Substitutions in a nanobody designed against a DUF3892 domain-containing protein

The target is a DUF3892 domain-containing protein from Pseudomonadota, with the sequence: MAHPDFYVSAVKYNSDSSHIAKLRVHVVDQITGRFKSDTYRDLTRPEVIEMIEGKKTFITIVKKTDGGWGRGANLEITSVKTDYLKTVRDESTKDNLENLPTF

The starting nanobody, numbered sequentially rather than by an antibody scheme, is: EVQLVESGGGTVQPGGSLRLSCEVSGTIFSFNIMGWDRQAPGKQRELVATITDDGTTEYADSVKGRFAISRDKDKNTVYLEMNNLKPEDTAVYYCDVGRTFPRYGLKLRSWGQGTQVTVSS

Backbone model:
Amino acid sequence: MAHPDFYVSAVKYNSDSSHIAKLRVHVVDQITGRFKSDTYRDLTRPEVIEMIEGKKTFITIVKKTDGGWGRGANLEITSVKTDYLKTVRDESTKDNLENLPTF
Amino acid sequence: EVQLVESGGGTVQPGGSLRLSCEVSGTIFSFNIMGWDRQAPGKQRELVATITDDGTTEYADSVKGRFAISRDKDKNTVYLEMNNLKPEDTAVYYCDVGRTFPRYGLKLRSWGQGTQVTVSS
Repeated sequence: MAHPDFYVSAVKYNSDSSHIAKLRVHVVDQITGRFKSDTYRDLTRPEVIEMIEGKKTFITIVKKTDGGWGRGANLEITSVKTDYLKTVRDESTKDNLENLPTF
Repeated sequence: EVQLVESGGGTVQPGGSLRLSCEVSGTIFSFNIMGWDRQAPGKQRELVATITDDGTTEYADSVKGRFAISRDKDKNTVYLEMNNLKPEDTAVYYCDVGRTFPRYGLKLRSWGQGTQVTVSS
């Protein structure tokens, strides 16, 4: 598949920023690869995880200063215990999911 | 947009060596892990080696003792030195980078288009 099922444009954290509450996603046209920036769904983190487990694909996008969109990175599920032990040293006060804007 | 360009692949005889390189540019997110995956024809993509920002390395059991991953922080480049190559190592090798978010159970990944490694007599 050349195009993902969804683009992710924004994230909502819970009040203390301890976890992601929702992700703003846009359906991607599988033929053209285009999406409508003003048409989106705000999905909970568990919903997104369940969809990834169901083989749906998500790629982050970031609005560029020229008004276009830049393609970011694939969003995947990780083994929390293994990755946590190896990479948890990045314990800054805020984990920013690829600097996505919040809503 | 992140771009990853793999190089150093080729055809070698069993017992031979190759050094793969991957140059990473255009990053728009921070990453804390880099690595190499491979995919042989008709098989699933498998992890080969990873290296974290602190230099911790991890290898698939099938390559331990034969492969070595390293990075050059100044050049944003990761390497895979492959020694004592076997026919079973034949695959397309992909460089990847990622950022993990353990509290959320999620990670971001990007990978390149791959470089072919063929080990044949």

All structures here are computed models, and the binding outcomes drawn from them are predictions, not measurements.

The first design, R99K+Y104M+K107R, leaves predicted binding essentially unchanged. All three substitutions lie in CDR3, and the pose shifts. Lys99 trades a salt bridge with target Asp90 for a hydrogen bond to the target Asn96 backbone. Met104 packs on target Ile20 and Arg45 but loses the tyrosine's contacts with target Tyr13, His19 and Asp95, while Arg107 adds a salt bridge to target Glu76. Gains and losses may cancel, and the starting sequence remains the incumbent, the best design so far.

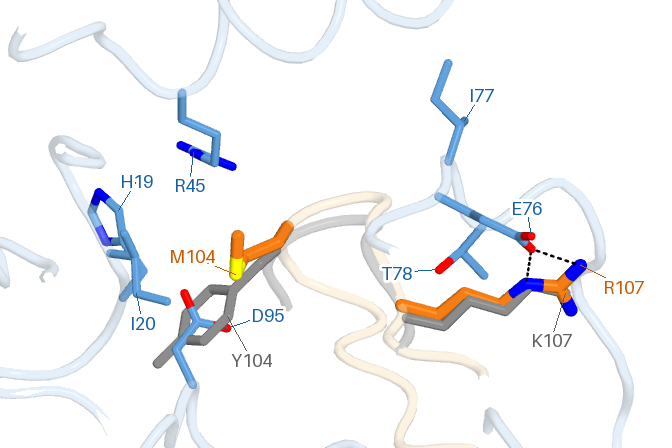
Y104M and K107R near target Ile20, Arg45 and Glu76, with old side chains gray, new ones orange and target residues blue. The close-ups each come from a single predicted structure, whose polar contacts are dashed; the text follows the consensus of the predictions, so the two can differ.

T52S+F101L+G105A+S110N ranks far lower than the incumbent and yields no reliable complex. Thr52 in CDR2 and Ser110 in CDR3 only graze the target in the incumbent, whereas Phe101 lies against the target's Asp95–Leu97 loop and Gly105 forms a backbone hydrogen bond with target Thr78. A methyl group at 105 could hinder that close approach, although it is not tested alone.

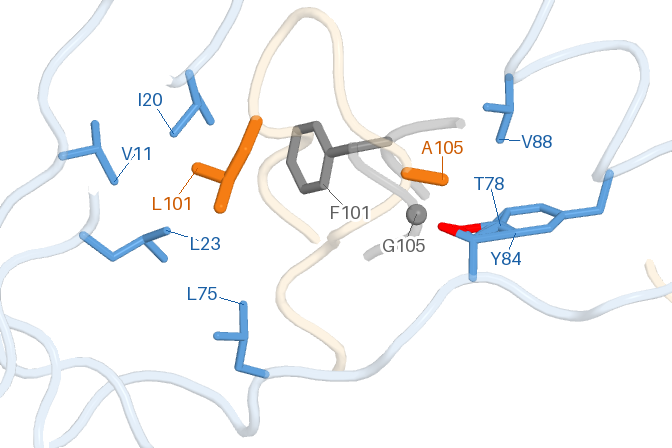
G105A and F101L with target Ile20, Leu75, Thr78 and Tyr84.

With I28Y+N32D+T100V+Y104Q, predicted binding is improved. Gln104 hydrogen-bonds to the backbone of target Ser18 and Ile20 while retaining the backbone bond to target Arg45, so an amide appears well suited to this loop's exposed peptide groups. In CDR1, Tyr28 packs on target Val62, which isoleucine only brushed, and Asp32 comes just within reach of target Val88. Val100 settles against target Asp83. The pose shifts, and binder Arg99 loses its salt bridge to target Asp90. Credit cannot be divided among the substitutions, and all four enter the new incumbent.

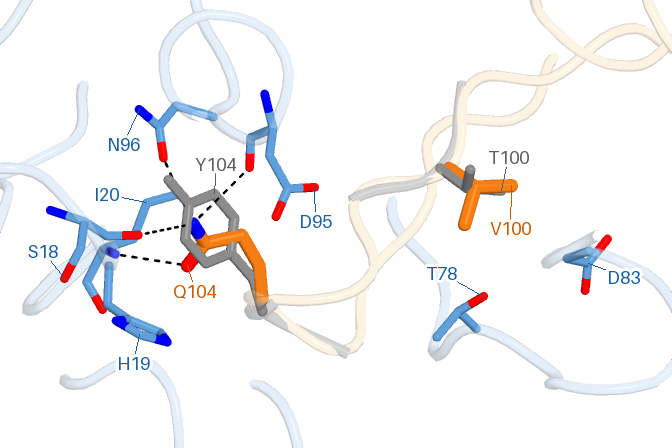
Y104Q and T100V with target Ser18, His19, Ile20 and Asp83.

D54K+R103K+R109F is expected to reduce affinity and is set aside. In CDR3, Lys103 keeps the arginine's contacts with target Asp95 but loses those with target His19 and Ser92. Phe109 preserves the backbone bonds to target Asn74 but cannot form the salt bridge with target Glu76. These losses probably outweigh the gains, which include packing of CDR2 Lys54 on target Val88.

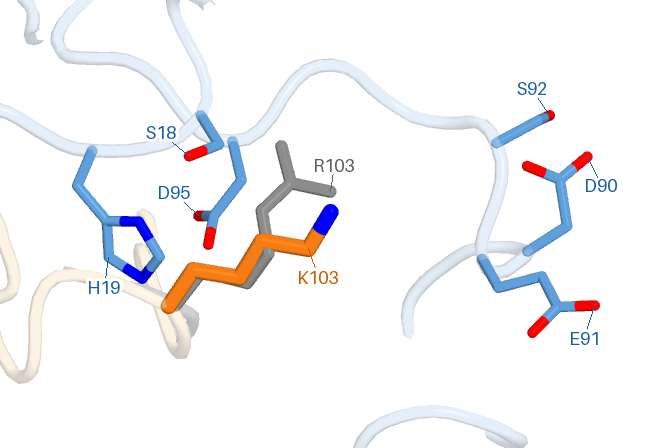
R103K with target His19, Ser92 and Asp95.

Predicted binding is much weaker for F101H+R103Y+L108V, which has no dependable pose. In the incumbent, Leu108 of CDR3 rests on the nonpolar target residues Ala73, Leu75 and Leu97, and the shorter valine may fall short of them. A more polar ring at 101 and the loss of positive charge beside target Asp95 could also contribute.

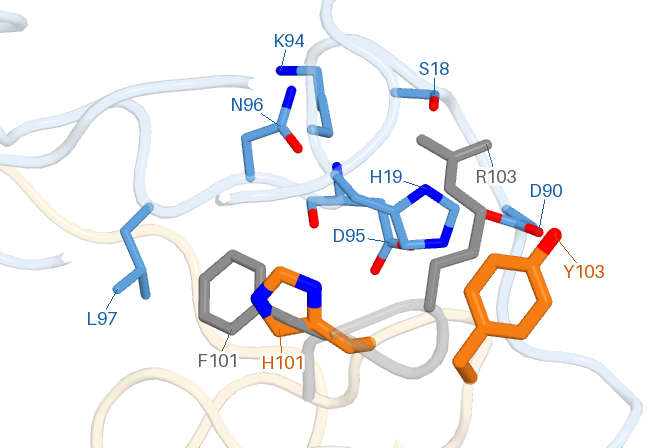
R103Y and F101H, laid onto the incumbent's pose, near target His19, Asp95 and Leu97.

The design Y28K+F101I+K107R+L108I is far inferior by the score, and its placement is uncertain. It removes the binder's aromatic contact with target Val62 and puts β-branched side chains at both positions that meet target Leu97. Branching near the backbone may fit poorly there. Arg107 retains the charge facing target Glu76, making it a less likely cause.

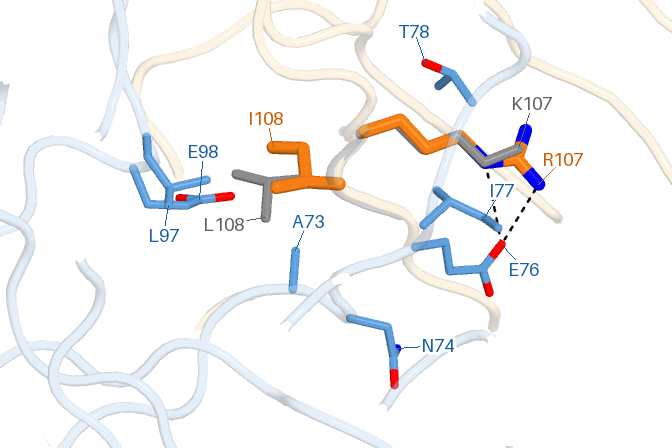
K107R and L108I with target Ala73, Glu76 and Leu97.

I33L+G105A+L108Y also ranks far lower, with no settled binding mode. Ile33 in CDR1 has only a marginal contact with target Asp83, so the CDR3 changes are the likelier explanation. Alanine again replaces the glycine beside target Thr78, and tyrosine brings bulk and a hydroxyl to the nonpolar site of binder Leu108.

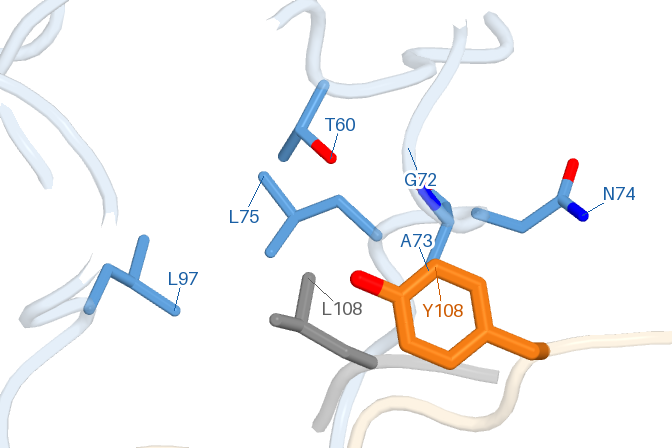
L108Y, laid onto the incumbent's pose, with target Ala73, Leu75 and Leu97.

For R103L+L106H, predicted binding is sharply reduced and the complex is unresolved. Leu103 removes the charge near target Asp95, while His106 places a polar ring where leucine packed against target Arg45 and Leu75. Either mismatch could unsettle CDR3.

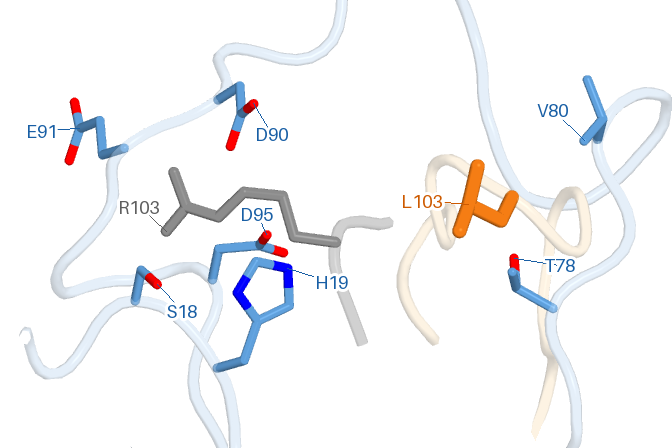
R103L, laid onto the incumbent's pose, near target His19 and Asp95.

R103Y+Q104Y+L106K is expected to reduce affinity greatly, and no trustworthy pose emerges. Reverting to Tyr104 gives up the amide that bonds to target Ser18 and Ile20, but the starting design accommodated that tyrosine. More plausible causes are the loss of binder Arg103 and repulsion between Lys106 and target Arg45.

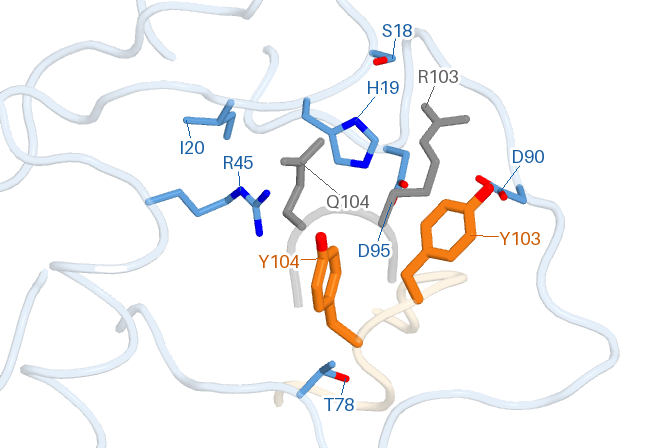
Q104Y and R103Y, laid onto the incumbent's pose, near target Ser18, Ile20, Arg45 and Asp95.

The pair V100R+L108F ranks far below the incumbent. Arginine might seem a good partner for target Asp83, on which valine packs, but there is no credible model in which to look for a salt bridge. Both replacements are larger and may crowd their sites, phenylalanine against target Ala73, Leu75 and Leu97.

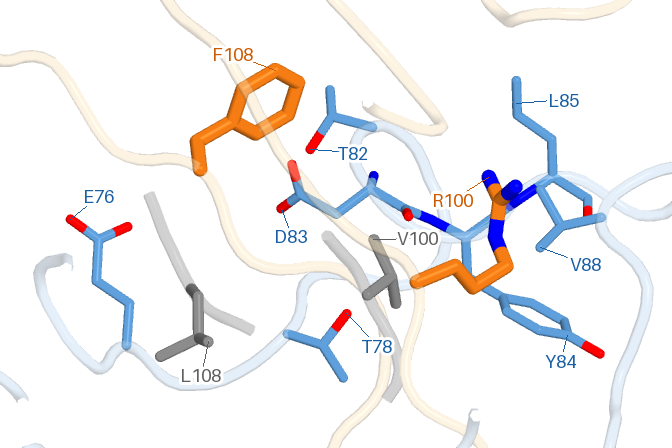
L108F and V100R, laid onto the incumbent's pose, near target Glu76, Asp83 and Tyr84.

Y28Q+V100R+L108N gives much weaker predicted binding, again without a defined pose. Alongside the same arginine, polar amides replace the binder side chains that cover target Val62 and the patch around target Leu97. Lost hydrophobic packing is a reasonable inference.

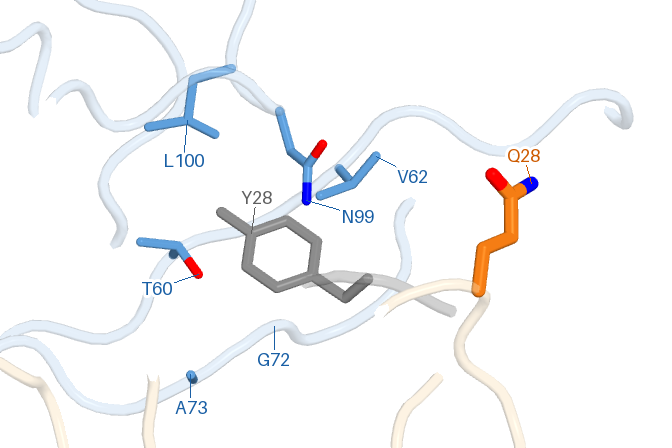
Y28Q, laid onto the incumbent's pose, with target Val62, Gly72 and Asn99.

V100I+F101Y is markedly inferior by the score and cannot be placed with confidence. It adds only a methylene at the contact with target Asp83 and a hydroxyl at the contact with the target's Asp95–Leu97 loop. Space may be tight, but the known contacts do not explain so large a drop.

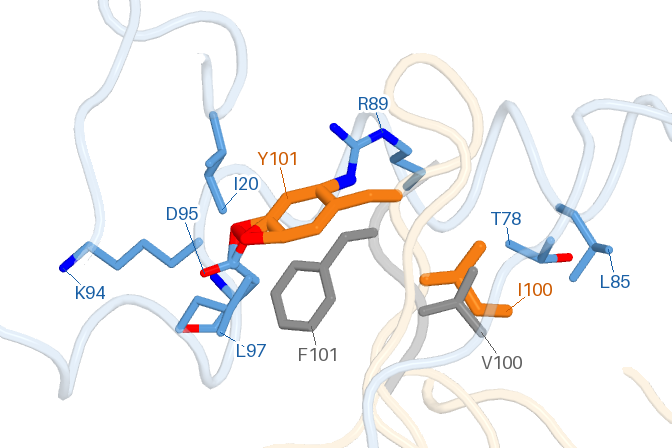
F101Y and V100I with target Leu85, Lys94, Asp95 and Leu97.

The design I33V+F101L ranks higher and becomes the incumbent. Leu101 keeps the phenylalanine's contacts with target Asp95, Asn96 and Leu97, and Val33 now packs on target Leu85. Nearby, binder Phe29 moves from target Ala73 to Thr60, Val62 and Asn99. Leucine may suit position 101 because it is compact, nonpolar and not β-branched, though its effect is not separated from that of Val33. Its success here suggests that the poor result of T52S+F101L+G105A+S110N arose from the other substitutions or the earlier background.

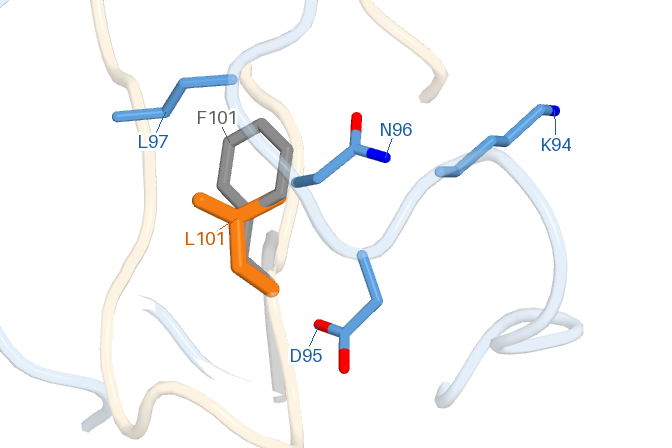
F101L beside target Lys94, Asp95, Asn96 and Leu97.

With Q104F+L106I+R109K, predicted binding is reduced, so the incumbent stands. Phe104 gains packing on target Leu23, Arg45 and Val48 but gives up the glutamine's hydrogen bonds to the target Ser18 and Ile20 backbone. Ile106 contacts target Leu75, Glu76 and Thr78 more firmly than leucine does in the incumbent, while Lys109 loses the salt bridge to target Glu76. The pose shifts, and the binder's N-terminus releases target Arg71 and Gly72. The added packing apparently fails to compensate.

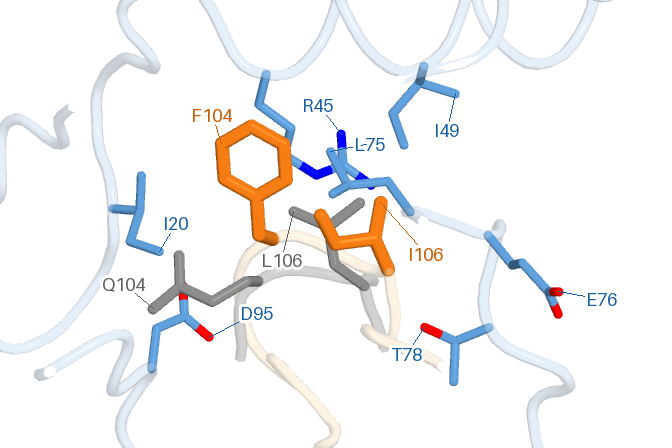
Q104F and L106I with target Ile20, Arg45, Leu75 and Thr78.

D32P+D53K+D96S+R103S ranks far lower and produces no convincing complex. It removes both partners of the incumbent's salt bridges to target Arg89 and Asp95, binder Asp32 and Arg103 respectively. It also shortens Asp96, a CDR3 residue that packs on target Tyr84, whereas Asp53 in CDR2 has no consistent contact to lose. The broken charge pairs are plausible causes, and proline may additionally distort CDR1.

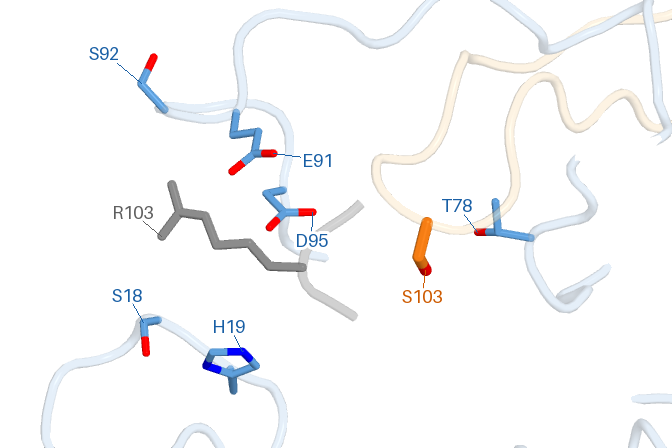
R103S, laid onto the incumbent's pose, near target His19, Ser92 and Asp95.

E58N+V97F+K107R is expected to enhance affinity and replaces the incumbent. Arg107 maintains the lysine's backbone bond and salt bridge with target Glu76. Asn58 in CDR2 lightly touches target Asp83 and Lys86, and Phe97 in CDR3 only skims target Tyr84, losing the valine's backbone bond to it. Elsewhere, binder Ser30 gains hydrogen bonds to target Glu98. Removing a negative charge near target Asp83 may help, but the contacts do not single out a cause.

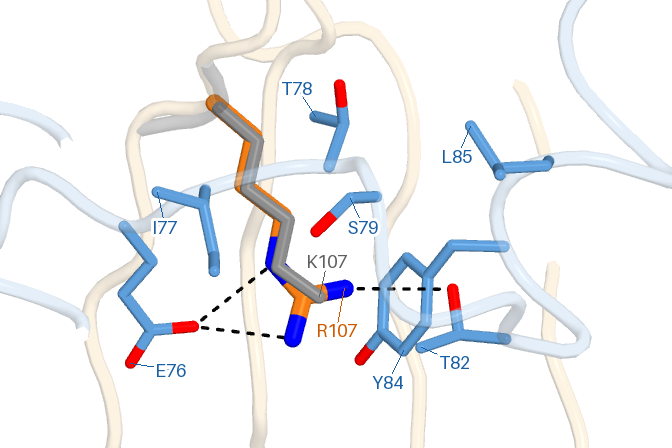
K107R with target Glu76, Ile77 and Thr78.

This design is the best overall. It carries I28Y+N32D+I33V+E58N+V97F+T100V+F101L+Y104Q+K107R and ranks far higher than the start, with a modeled interface of moderate confidence. Its sequence is: EVQLVESGGGTVQPGGSLRLSCEVSGTYFSFDVMGWDRQAPGKQRELVATITDDGTTNYADSVKGRFAISRDKDKNTVYLEMNNLKPEDTAVYYCDFGRVLPRQGLRLRSWGQGTQVTVSS

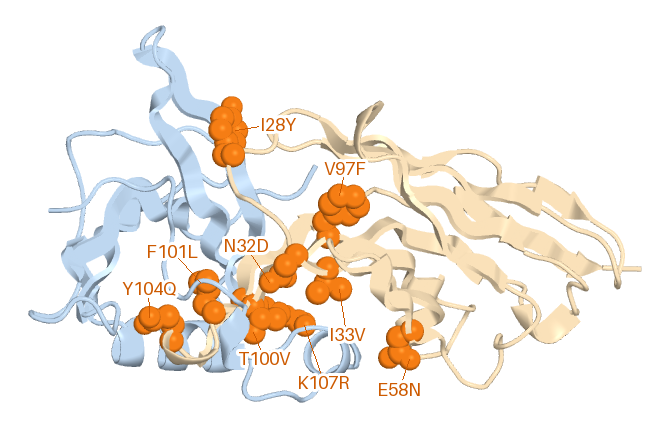
The final complex, with the target pale blue, the binder pale orange and side chains that differ from the start as orange spheres.

The predictions favor a binder whose CDR3 pairs its backbone with the target from Asn74 to Thr78, with Gly105 retained and with Arg107 and Arg109 countering target Glu76. Arg103 suits target Asp95, and Gln104 supplies an amide for the backbone of target Ser18 and Ile20. Leucines at binder positions 101, 106 and 108 cover the surface around target Ala73, Leu75, Ile77 and Leu97. In CDR1, aromatic Tyr28 and Phe29 cover target Val62 and Thr60, while the small Val33 packs on target Tyr84 and Val88.

The predictions disfavor replacing binder Leu108 or Arg103, exchanging Arg109 even for lysine, and introducing alanine at 105, polar residues at 106, larger residues at 100, or histidine, isoleucine or tyrosine at 101. Because every substitution is tested in combination, these preferences remain inferences.